# Fitting a nanobody to a Pantoea DUF4222 protein

The surface this nanobody covers consists of an exposed strand edge, a neighbouring helix and the loop that trails from it. It belongs to a DUF4222 domain-containing protein from Pantoea. Nothing here was measured: structures and binding effects are all computational predictions.

Target sequence: MTKETDRLSQALLRRHGIGVRQKRIHFRGRDLLFQLRNARYDVFNGDRCIATVETNNIHDAIKQFKALDTPVEK

Starting nanobody: EVQLVESGGGLVQPGRSLTLSCAASGFPSRGYVNGWYRQAPGKQRELVAAIYLGATKYADSVKGRFTISRDNAKNSIYLQMNSLRPEDTALYYCAATYPGGGGRVTYWGQGTQVTVSS

Modelled complex:
């Protein structure tokens, strides 16, 4: 593969969510940072790591986190 | 028939370790959020740890000491408890919650007692 082909392949992977280093979302009143580390995401609320997701795909990480992070019902 | 059965509780000294096991039957635990909850006398039941697929979270009071895991082949959920403290004394429950639901637990286990005392 050429250097340009490698760059285009990596850009395509990132468009499909693979290898995205950081992503911020707003979820249930919190601004959360998803940070890629060693093929997994740490999820931060401020300085606190509140969850970890074993995937290198940001779309999968967000989906799994949202399913895990349910509100406490009274 | 759906069941969650906890085991591994006991009386241990502070600083020691225990492993709790939860055997699930009648449903595939992988399809649910699996959690460990605990309730000390006079206190509300609190979430200790939860796992869904590759995602995990922990109560602040147990981070770095407790580890939740799942063995899909055995349809079982585990809680490794290290560096136990008297404050960890409680009845520990295994639970399964429908993912993305309103937070209501779908299935509860019967509980296993953990007592940490000198």
């Amino acid at each position: 593969m050429t250097k340009e082909t490698d760059r285009l392949s990596q850009a395509l992977l990132r468009r499909h969510g693979i290898g995205v280093r950081q992503k911020r979302i707003h979820f249930r009143g919190r601004d959360l940072l998803f940070q890629l580390r060693n093929a997994r995401y740490d999820v931060f609320n401020g300085d606190r790591c509140i969850a970890t997701v074993e995937t290198n795909n940001i779309h999968d990480a967000i989906k799994q986190f949202k399913a895990l992070d349910t509100p406490v019902e009274k | 028939e759906v069941q969650l059965v906890e085991s591994g509780g006991g009386l241990v000294q502070p600083g020691r370790s225990l492993t709790l096991s939860c055997a699930a039957s009648g449903f595939p635990s992988r399809g649910y959020v699996n959690g460990w909850y605990r309730q000390a006398p006079g206190k509300q039941r609190e979430l200790v740890a939860a796992i869904y697929l590759g995602a995990t979270k922990y109560a602040d009071s147990v981070k770095g000491r407790f580890t939740i895991s799942r063995d899909n082949a055995k349809n079982s959920i585990y809680l490794q408890m290290n560096s136990l403290r008297p404050e960890d004394t409680a009845l520990y429950y295994c639970a399964a919650t429908y993912p993305g639901g309103g937070g209501r637990v779908t299935y509860w286990g019967q509980g296993t007692q953990v007592t940490v005392s000198s």

Numbering runs sequentially along each chain, not by an antibody scheme. The binder's CDR2 loop pairs its backbone with target Thr52 and Glu54 along the strand, and lays side chains against Gln64, Ala67 and Leu68 on the helix. CDR3 lies near the target loop from Thr70 to Glu73. Throughout, mutated residues are the binder's and their contact partners are the target's.

## Trial 1: T56F and K57L

Thr56 pairs backbones with target Thr52. Lys57 rests on Ala51 and Leu68, hydrogen-bonds to the Leu68 backbone and forms a salt bridge with Asp69. The bottom line is poorer predicted binding.

Phe56 keeps the pairing and adds packing on Thr52 and Glu54. Leu57 retains the packing but cannot make lysine's polar bonds, a loss that may outweigh the gain.

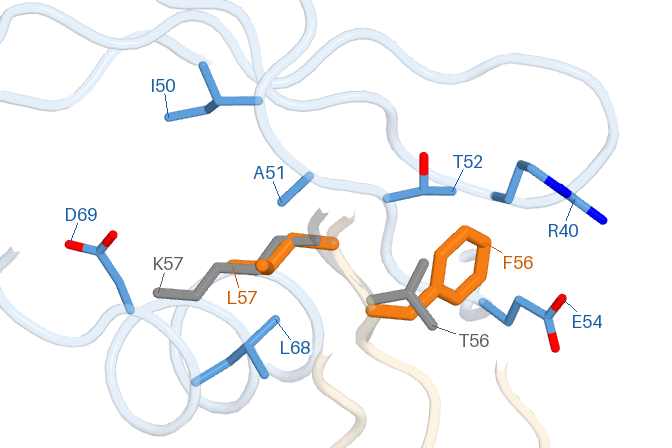
K57L and T56F near target Thr52, Leu68 and Asp69, with old side chains gray, new ones orange and target residues blue. In every panel, a dashed line is a polar contact in that particular model; some don't hold up in repeat predictions, and the text doesn't count them.

## Trial 2: G54Q and R104S

Gly54 hydrogen-bonds through its backbone to target Glu54 and Gln64, while Arg104 grazes Glu73. Set against the running best, predicted affinity comes out far behind.

No reliable pose emerges. Glutamine may disturb the backbone pairing, but its effect cannot be separated from serine's.

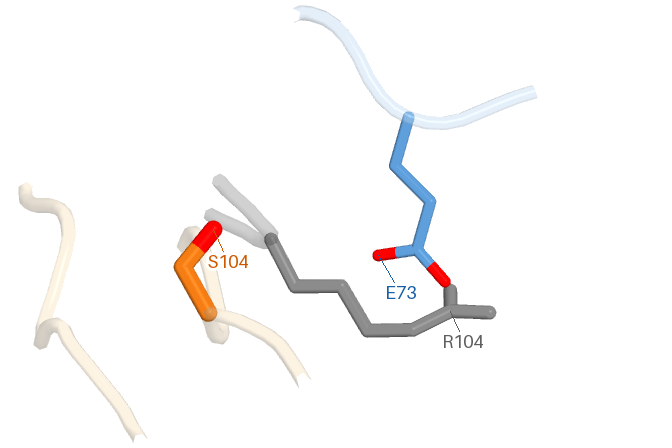
R104S laid onto the earlier pose, beside target Glu73.

## Trial 3: I51E, Y52M and T56Y

Ile51 brushes target Leu68, Tyr52 covers Gln64, Ala67 and Leu68, and Thr56 pairs with Thr52. Versus the running best, this variant is predicted to be the weaker binder.

The nanobody sits differently, and none of the new residues holds a lasting contact. Removing the aromatic ring and placing a charge next door plausibly unsettles CDR2.

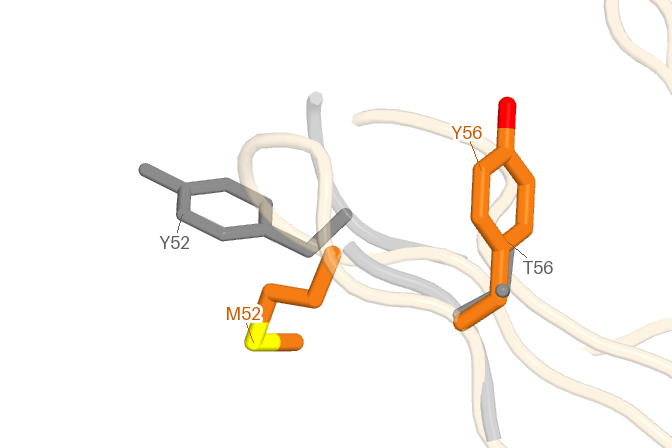
Y52M and T56Y, with the old binder laid onto the variant's pose.

## Trial 4: G101Q and R104N

Gly101 and Arg104 only skim target Thr70 and Glu73, respectively. The prediction flags an affinity gain, and this variant becomes the running best.

Neither new residue holds a contact, so the benefit seems indirect. Binder Gly100 now pairs backbones with target Ala67, binder Ala55 hydrogen-bonds to Gln64, and binder Lys57 trades its Asp69 salt bridge for a hydrogen bond to Thr70.

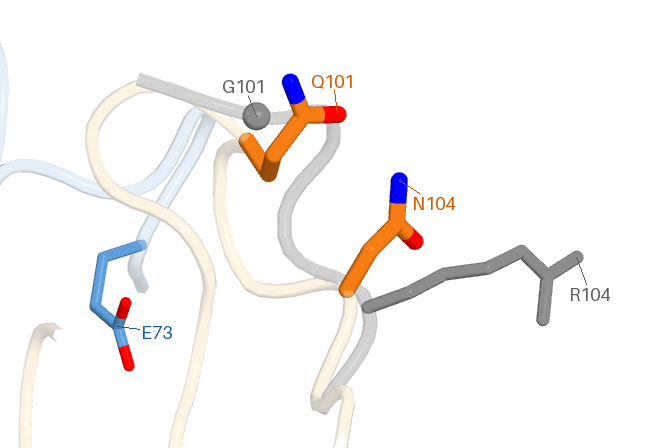
R104N and G101Q, with target Glu73.

## Trial 5: G102P, G103P and N104R

Gly102 lightly touches target Arg28, Asp69, Thr70 and Pro71, Gly103 grazes Thr70, and Asn104 has no stable partner. The computed bottom line is poorer binding.

Only Pro103 engages, packing and pairing backbones with Glu73. Binder Lys57 swaps Thr70 for Asp69 again, and binder Gly100 loses its bond to Ala67. Adjacent prolines may make CDR3 too stiff to keep that bond.

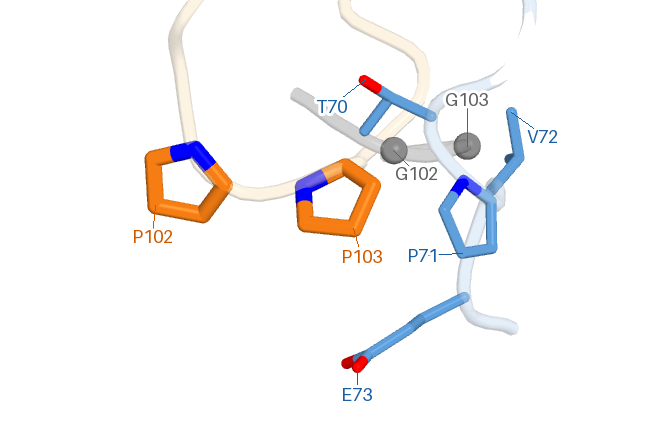
G103P and G102P in the variant's pose, along target Thr70 to Glu73.

## Trial 6: Y52L, G54M and A55I

Tyr52 covers the target helix, Gly54 bonds to Glu54 and Gln64, and Ala55 nestles among Val53, Gln64 and Leu68. Modelled affinity falls far behind the running best.

The variant finds no convincing pose. Larger side chains at 54 and 55 could crowd a stretch where the backbones must approach closely, and losing the ring may add to the cost.

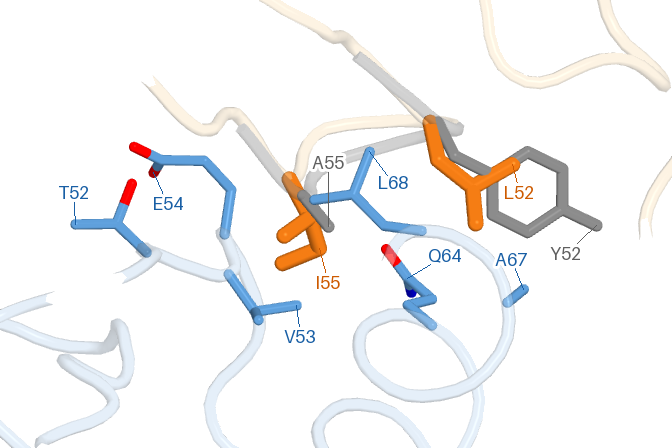
A55I and Y52L laid onto the earlier pose, near target Val53, Gln64 and Leu68.

## Trial 7: L53E and G103P

Leu53 leans on target Gln64, and Gly103 grazes Thr70. This variant is predicted to be about as good a binder as the running best, and it is not carried forward.

Glu53 keeps the packing and adds a hydrogen bond to Gln64, Pro103 meets Pro71, and binder Pro99 settles on Ala67. The contacts do not explain why no gain follows.

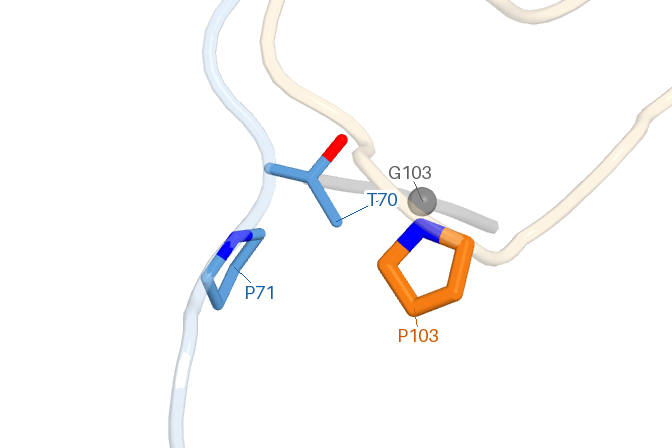
G103P beside target Thr70 and Pro71.

## Trial 8: Y52K, A55L and G102P

Tyr52 and Ala55 both press on target Gln64 and Leu68, while Gly102 skims Arg28 and Asp69 to Pro71. The prediction flags little change in affinity, so the running best stays.

The pose changes, however. Lys52 and Leu55 make no lasting contact, and Pro102 lands on target Asp60. The tie therefore says little about what the original interface tolerates.

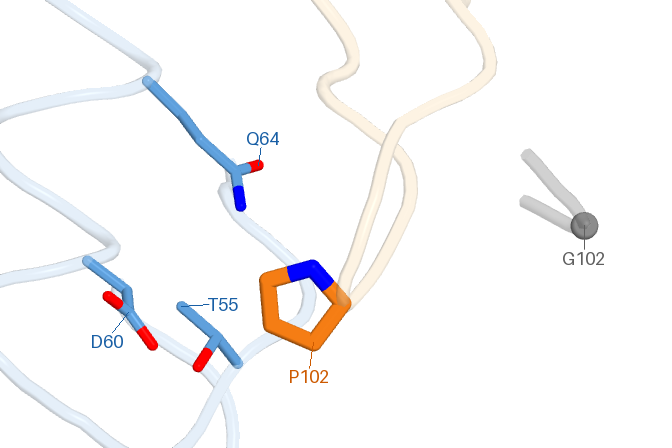
G102P in the variant's pose, near target Thr55, Asp60 and Gln64.

## Trial 9: I51Y and Y52D

Ile51 just reaches target Leu68, and Tyr52 spans Gln64, Ala67 and Leu68. The upshot is much poorer predicted binding.

No dependable pose is found. Aspartate is short and charged, probably a poor cover for this largely nonpolar patch, and tyrosine at 51 may distort the loop.

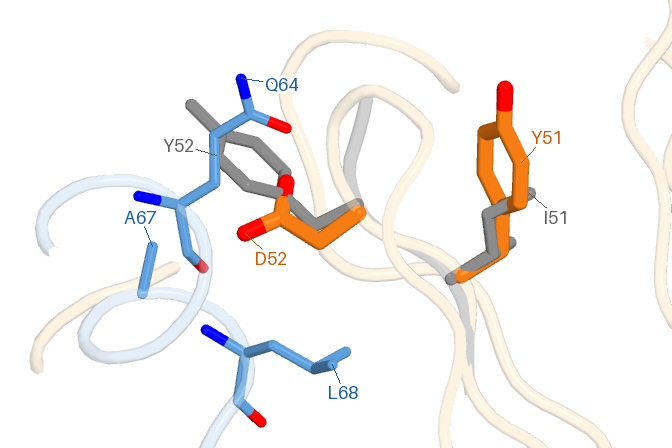
Y52D and I51Y laid onto the earlier pose, by target Gln64, Ala67 and Leu68.

## Trial 10: I51H and K57R

Ile51 brushes target Leu68, while Lys57 lies across Ala51 and Leu68 and hydrogen-bonds to Thr70. Against the running best, computed affinity comes out far behind.

The binder cannot be placed with confidence. Arginine keeps the charge, but its broad tip may fit poorly, or histidine may weaken the support beneath CDR2.

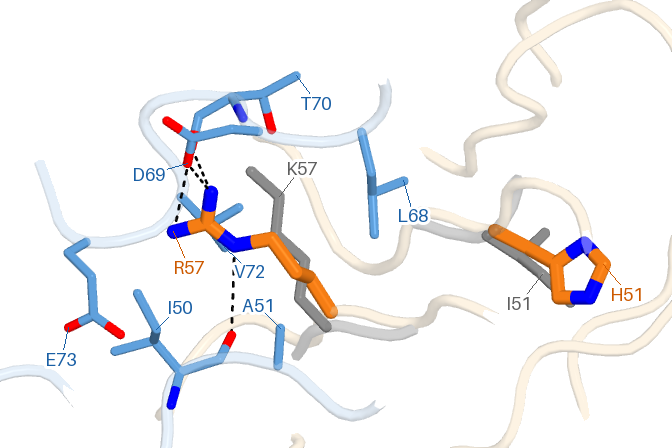
K57R and I51H near target Ala51, Leu68 and Thr70.

## Trial 11: K57R, P99I and G102S

Lys57 contacts target Ala51, Leu68 and Thr70. Pro99 grazes Ala67, and Gly102 skims Arg28 and Asp69 to Pro71. Versus the running best, this variant is expected to bind far more weakly.

Arg57 keeps Leu68 and bridges to Asp69, Ile99 packs against Ala67, and Ser102 hydrogen-bonds to Arg28. Position 57 loses Ala51 and Thr70, though, and binder Gly100 loses its backbone bond. These losses may matter, but they do not clearly explain so large a drop.

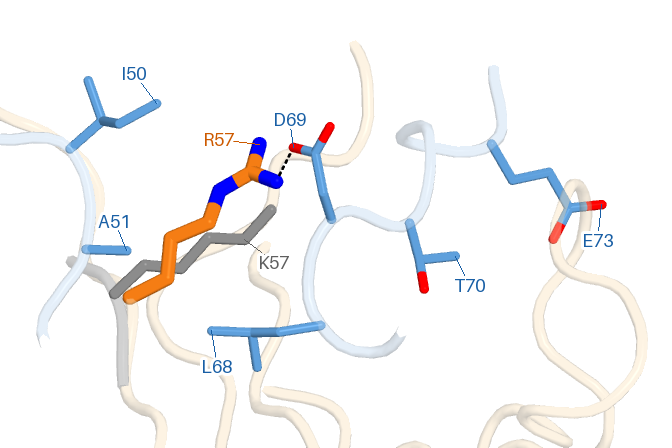
K57R with target Ala51, Leu68 and Asp69.

## Trial 12: G54N, G102K and N104R

Gly54 bonds to target Glu54 and Gln64, Gly102 hovers by Arg28 and Asp69 to Pro71, and Asn104 lacks a steady partner. The flag here is a predicted affinity gain, making this the running best.

Asn54 preserves both backbone bonds and adds packing against Glu54. Lys102 holds no contact, but Arg104 rests on Thr70, and binder Tyr37 and Thr106 reach Val72. Binder Lys57 returns from Thr70 to Asp69, and binder Gly100 releases Ala67. The broader packing may explain the gain, though no mutation can be singled out.

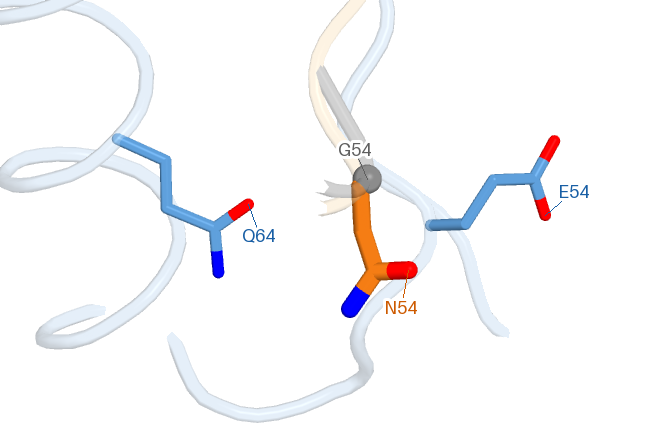
G54N with target Glu54 and Gln64.

## Trial 13: L53F, A55R and G100A

Leu53 touches target Gln64, Ala55 fits among Val53, Gln64 and Leu68, and Gly100 has no lasting contact. The bottom line is far poorer modelled binding.

The binder shifts, leaving Phe53 and Arg55 without stable partners and Ala100 just reaching Gln64. Arginine is probably too large and polar for alanine's niche.

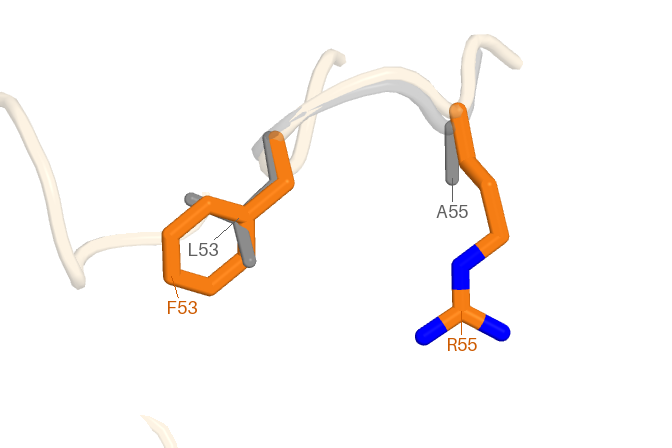
A55R and L53F, with the old binder laid onto the variant's pose.

## Trial 14: A50Y and R104I

Ala50 grazes target Leu68, and Arg104 rests on Thr70. Predicted affinity trails the running best by a wide margin.

In a different pose, Tyr50 holds no contact and Ile104 pairs backbones with Glu54, formerly CDR2's partner. A bulky ring at 50 may push the helix away.

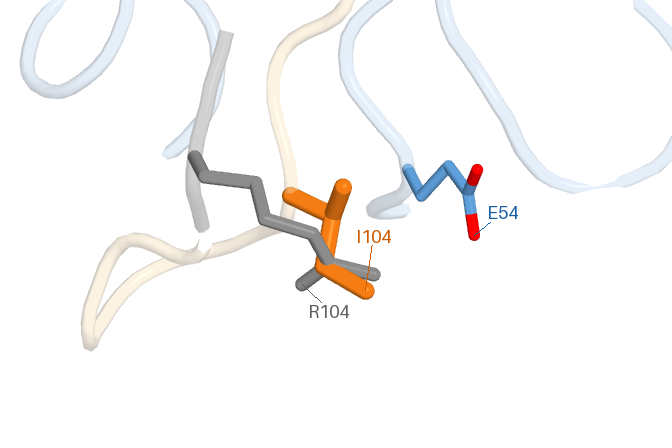
R104I in the variant's pose, beside target Glu54.

## Trial 15: N54G and G103P

Asn54 packs against target Glu54 and bonds to it and Gln64, while Gly103 has no steady partner. Compared with the running best, the variant is predicted to be a much weaker binder.

Gly54 disengages, and Pro103 lies against Val53, Thr55, Asp60 and Gln64. Binder Ala55 and Lys57 lose their hydrogen bonds to the helix. CDR3 seems to intrude on CDR2's site, but the cause is unclear, since Gly54 and Pro103 coexist harmlessly in trial 7.

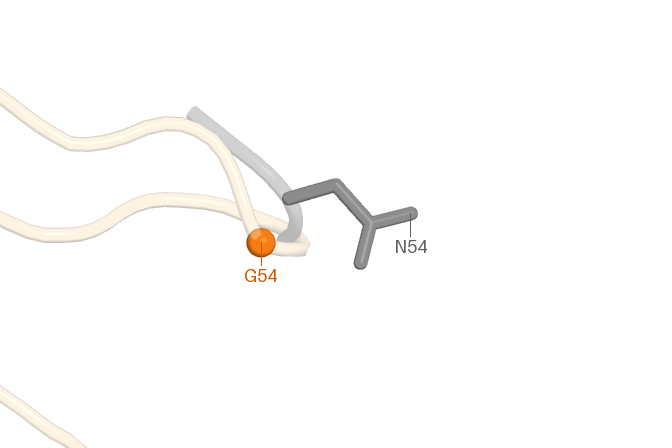
N54G, with the old binder laid onto the variant's pose.

## Trial 16: L53G, N54G and G103D

Leu53 and Asn54 pack against target Gln64 and Glu54, respectively, and Gly103 holds no contact. The prediction flags an affinity loss.

Gly54 keeps its backbone bonds but not the packing, Gly53 scarcely reaches Gln64, and Asp103 brushes Pro71. Binder Arg104 and Thr106 release the target loop, while binder Lys102 meets the like-charged Arg28. Thinner packing and repulsion could both contribute.

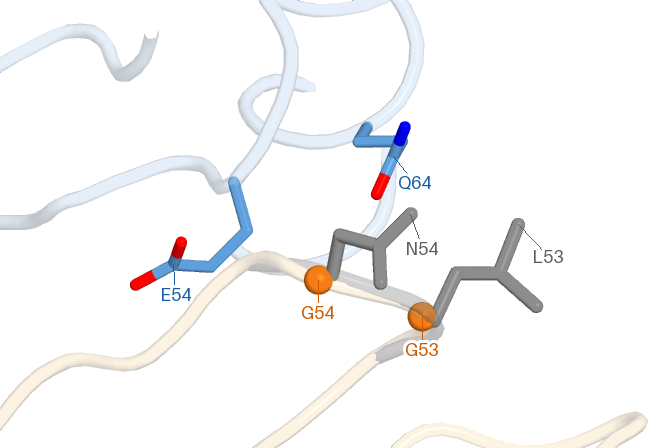
N54G and L53G with target Glu54 and Gln64.

## Trial 17: V33D and A55L

Val33, in CDR1, sits on target Ala67 and Leu68, and Ala55 tucks against Val53, Gln64 and Leu68. The net result is much poorer predicted binding.

The pose changes, and neither new residue stays in contact. A charge beside Leu68 and extra bulk at 55 are both plausible causes.

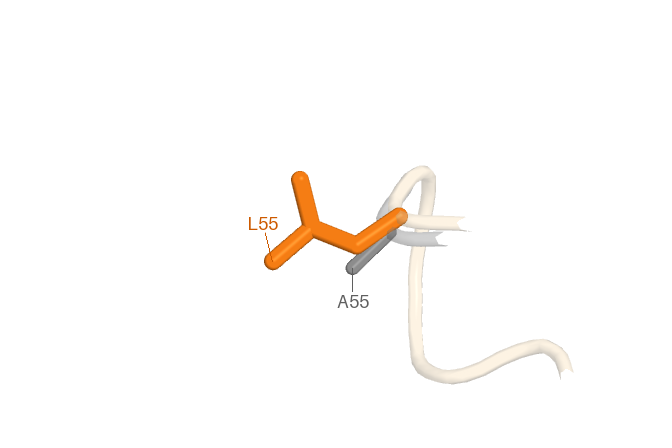
A55L, with the old binder laid onto the variant's pose.

## Trial 18: L53E and G103P

Leu53 leans on target Gln64, and Gly103 has no stable partner. Set against the running best, predicted affinity comes out ahead, and both mutations are kept.

Glu53 hydrogen-bonds to Gln64 while still packing against it, Pro103 lies on Pro71 and Glu73, and binder Gly100 bonds to Thr70. Binder Tyr37 leaves Val72, and binder Lys57 loses its salt bridge. The same pair is neutral in trial 7, so its benefit appears to depend on the mutations from trial 12.

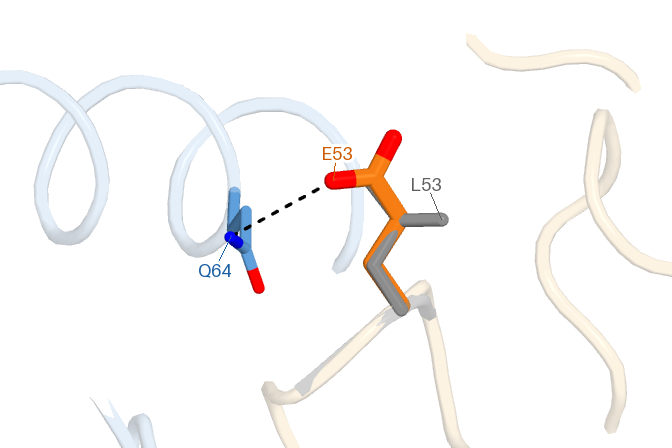
L53E beside target Gln64.

## What this target wants

The trial 18 design is the overall best, with a confidently modelled interface and far better predicted binding than the start. It carries L53E, G54N, G101Q, G102K and G103P.

Final nanobody: EVQLVESGGGLVQPGRSLTLSCAASGFPSRGYVNGWYRQAPGKQRELVAAIYENATKYADSVKGRFTISRDNAKNSIYLQMNSLRPEDTALYYCAATYPGQKPRVTYWGQGTQVTVSS

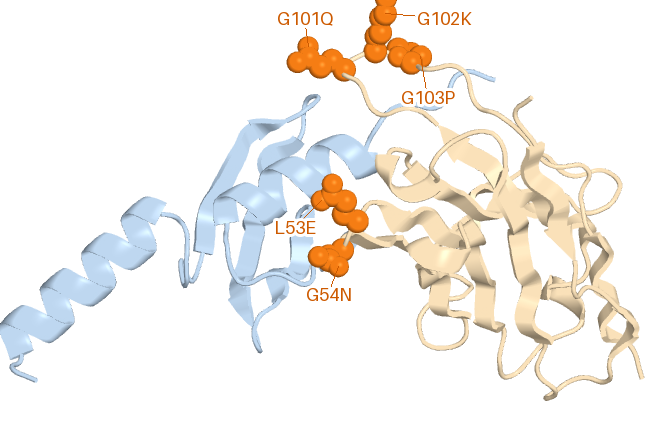
The final complex, with the target pale blue, the binder pale orange and side chains that differ from the start as orange spheres.

The predictions favor a CDR2 that pairs its backbone with target Thr52 and Glu54, while binder Val33, Tyr52, Ala55 and Lys57 surround target Leu68. That suggests a nonpolar residue at 33, an aromatic at 52, a small one at 55 and lysine's slender chain at 57, whose salt bridge appears dispensable. Polar Glu53 and Asn54 on the binder suit target Gln64 and Glu54. In CDR3, Pro103, Arg104 and Thr106 cover target Thr70 to Glu73, though the proline's value depends on the surrounding sequence.

The predictions generally disfavor variants with bulk at binder positions 50 or 55, long side chains at 54, acids at 33 or 52, or replacements for Ile51 or Lys57. Each of these comes with other mutations, so the individual warnings remain inferences.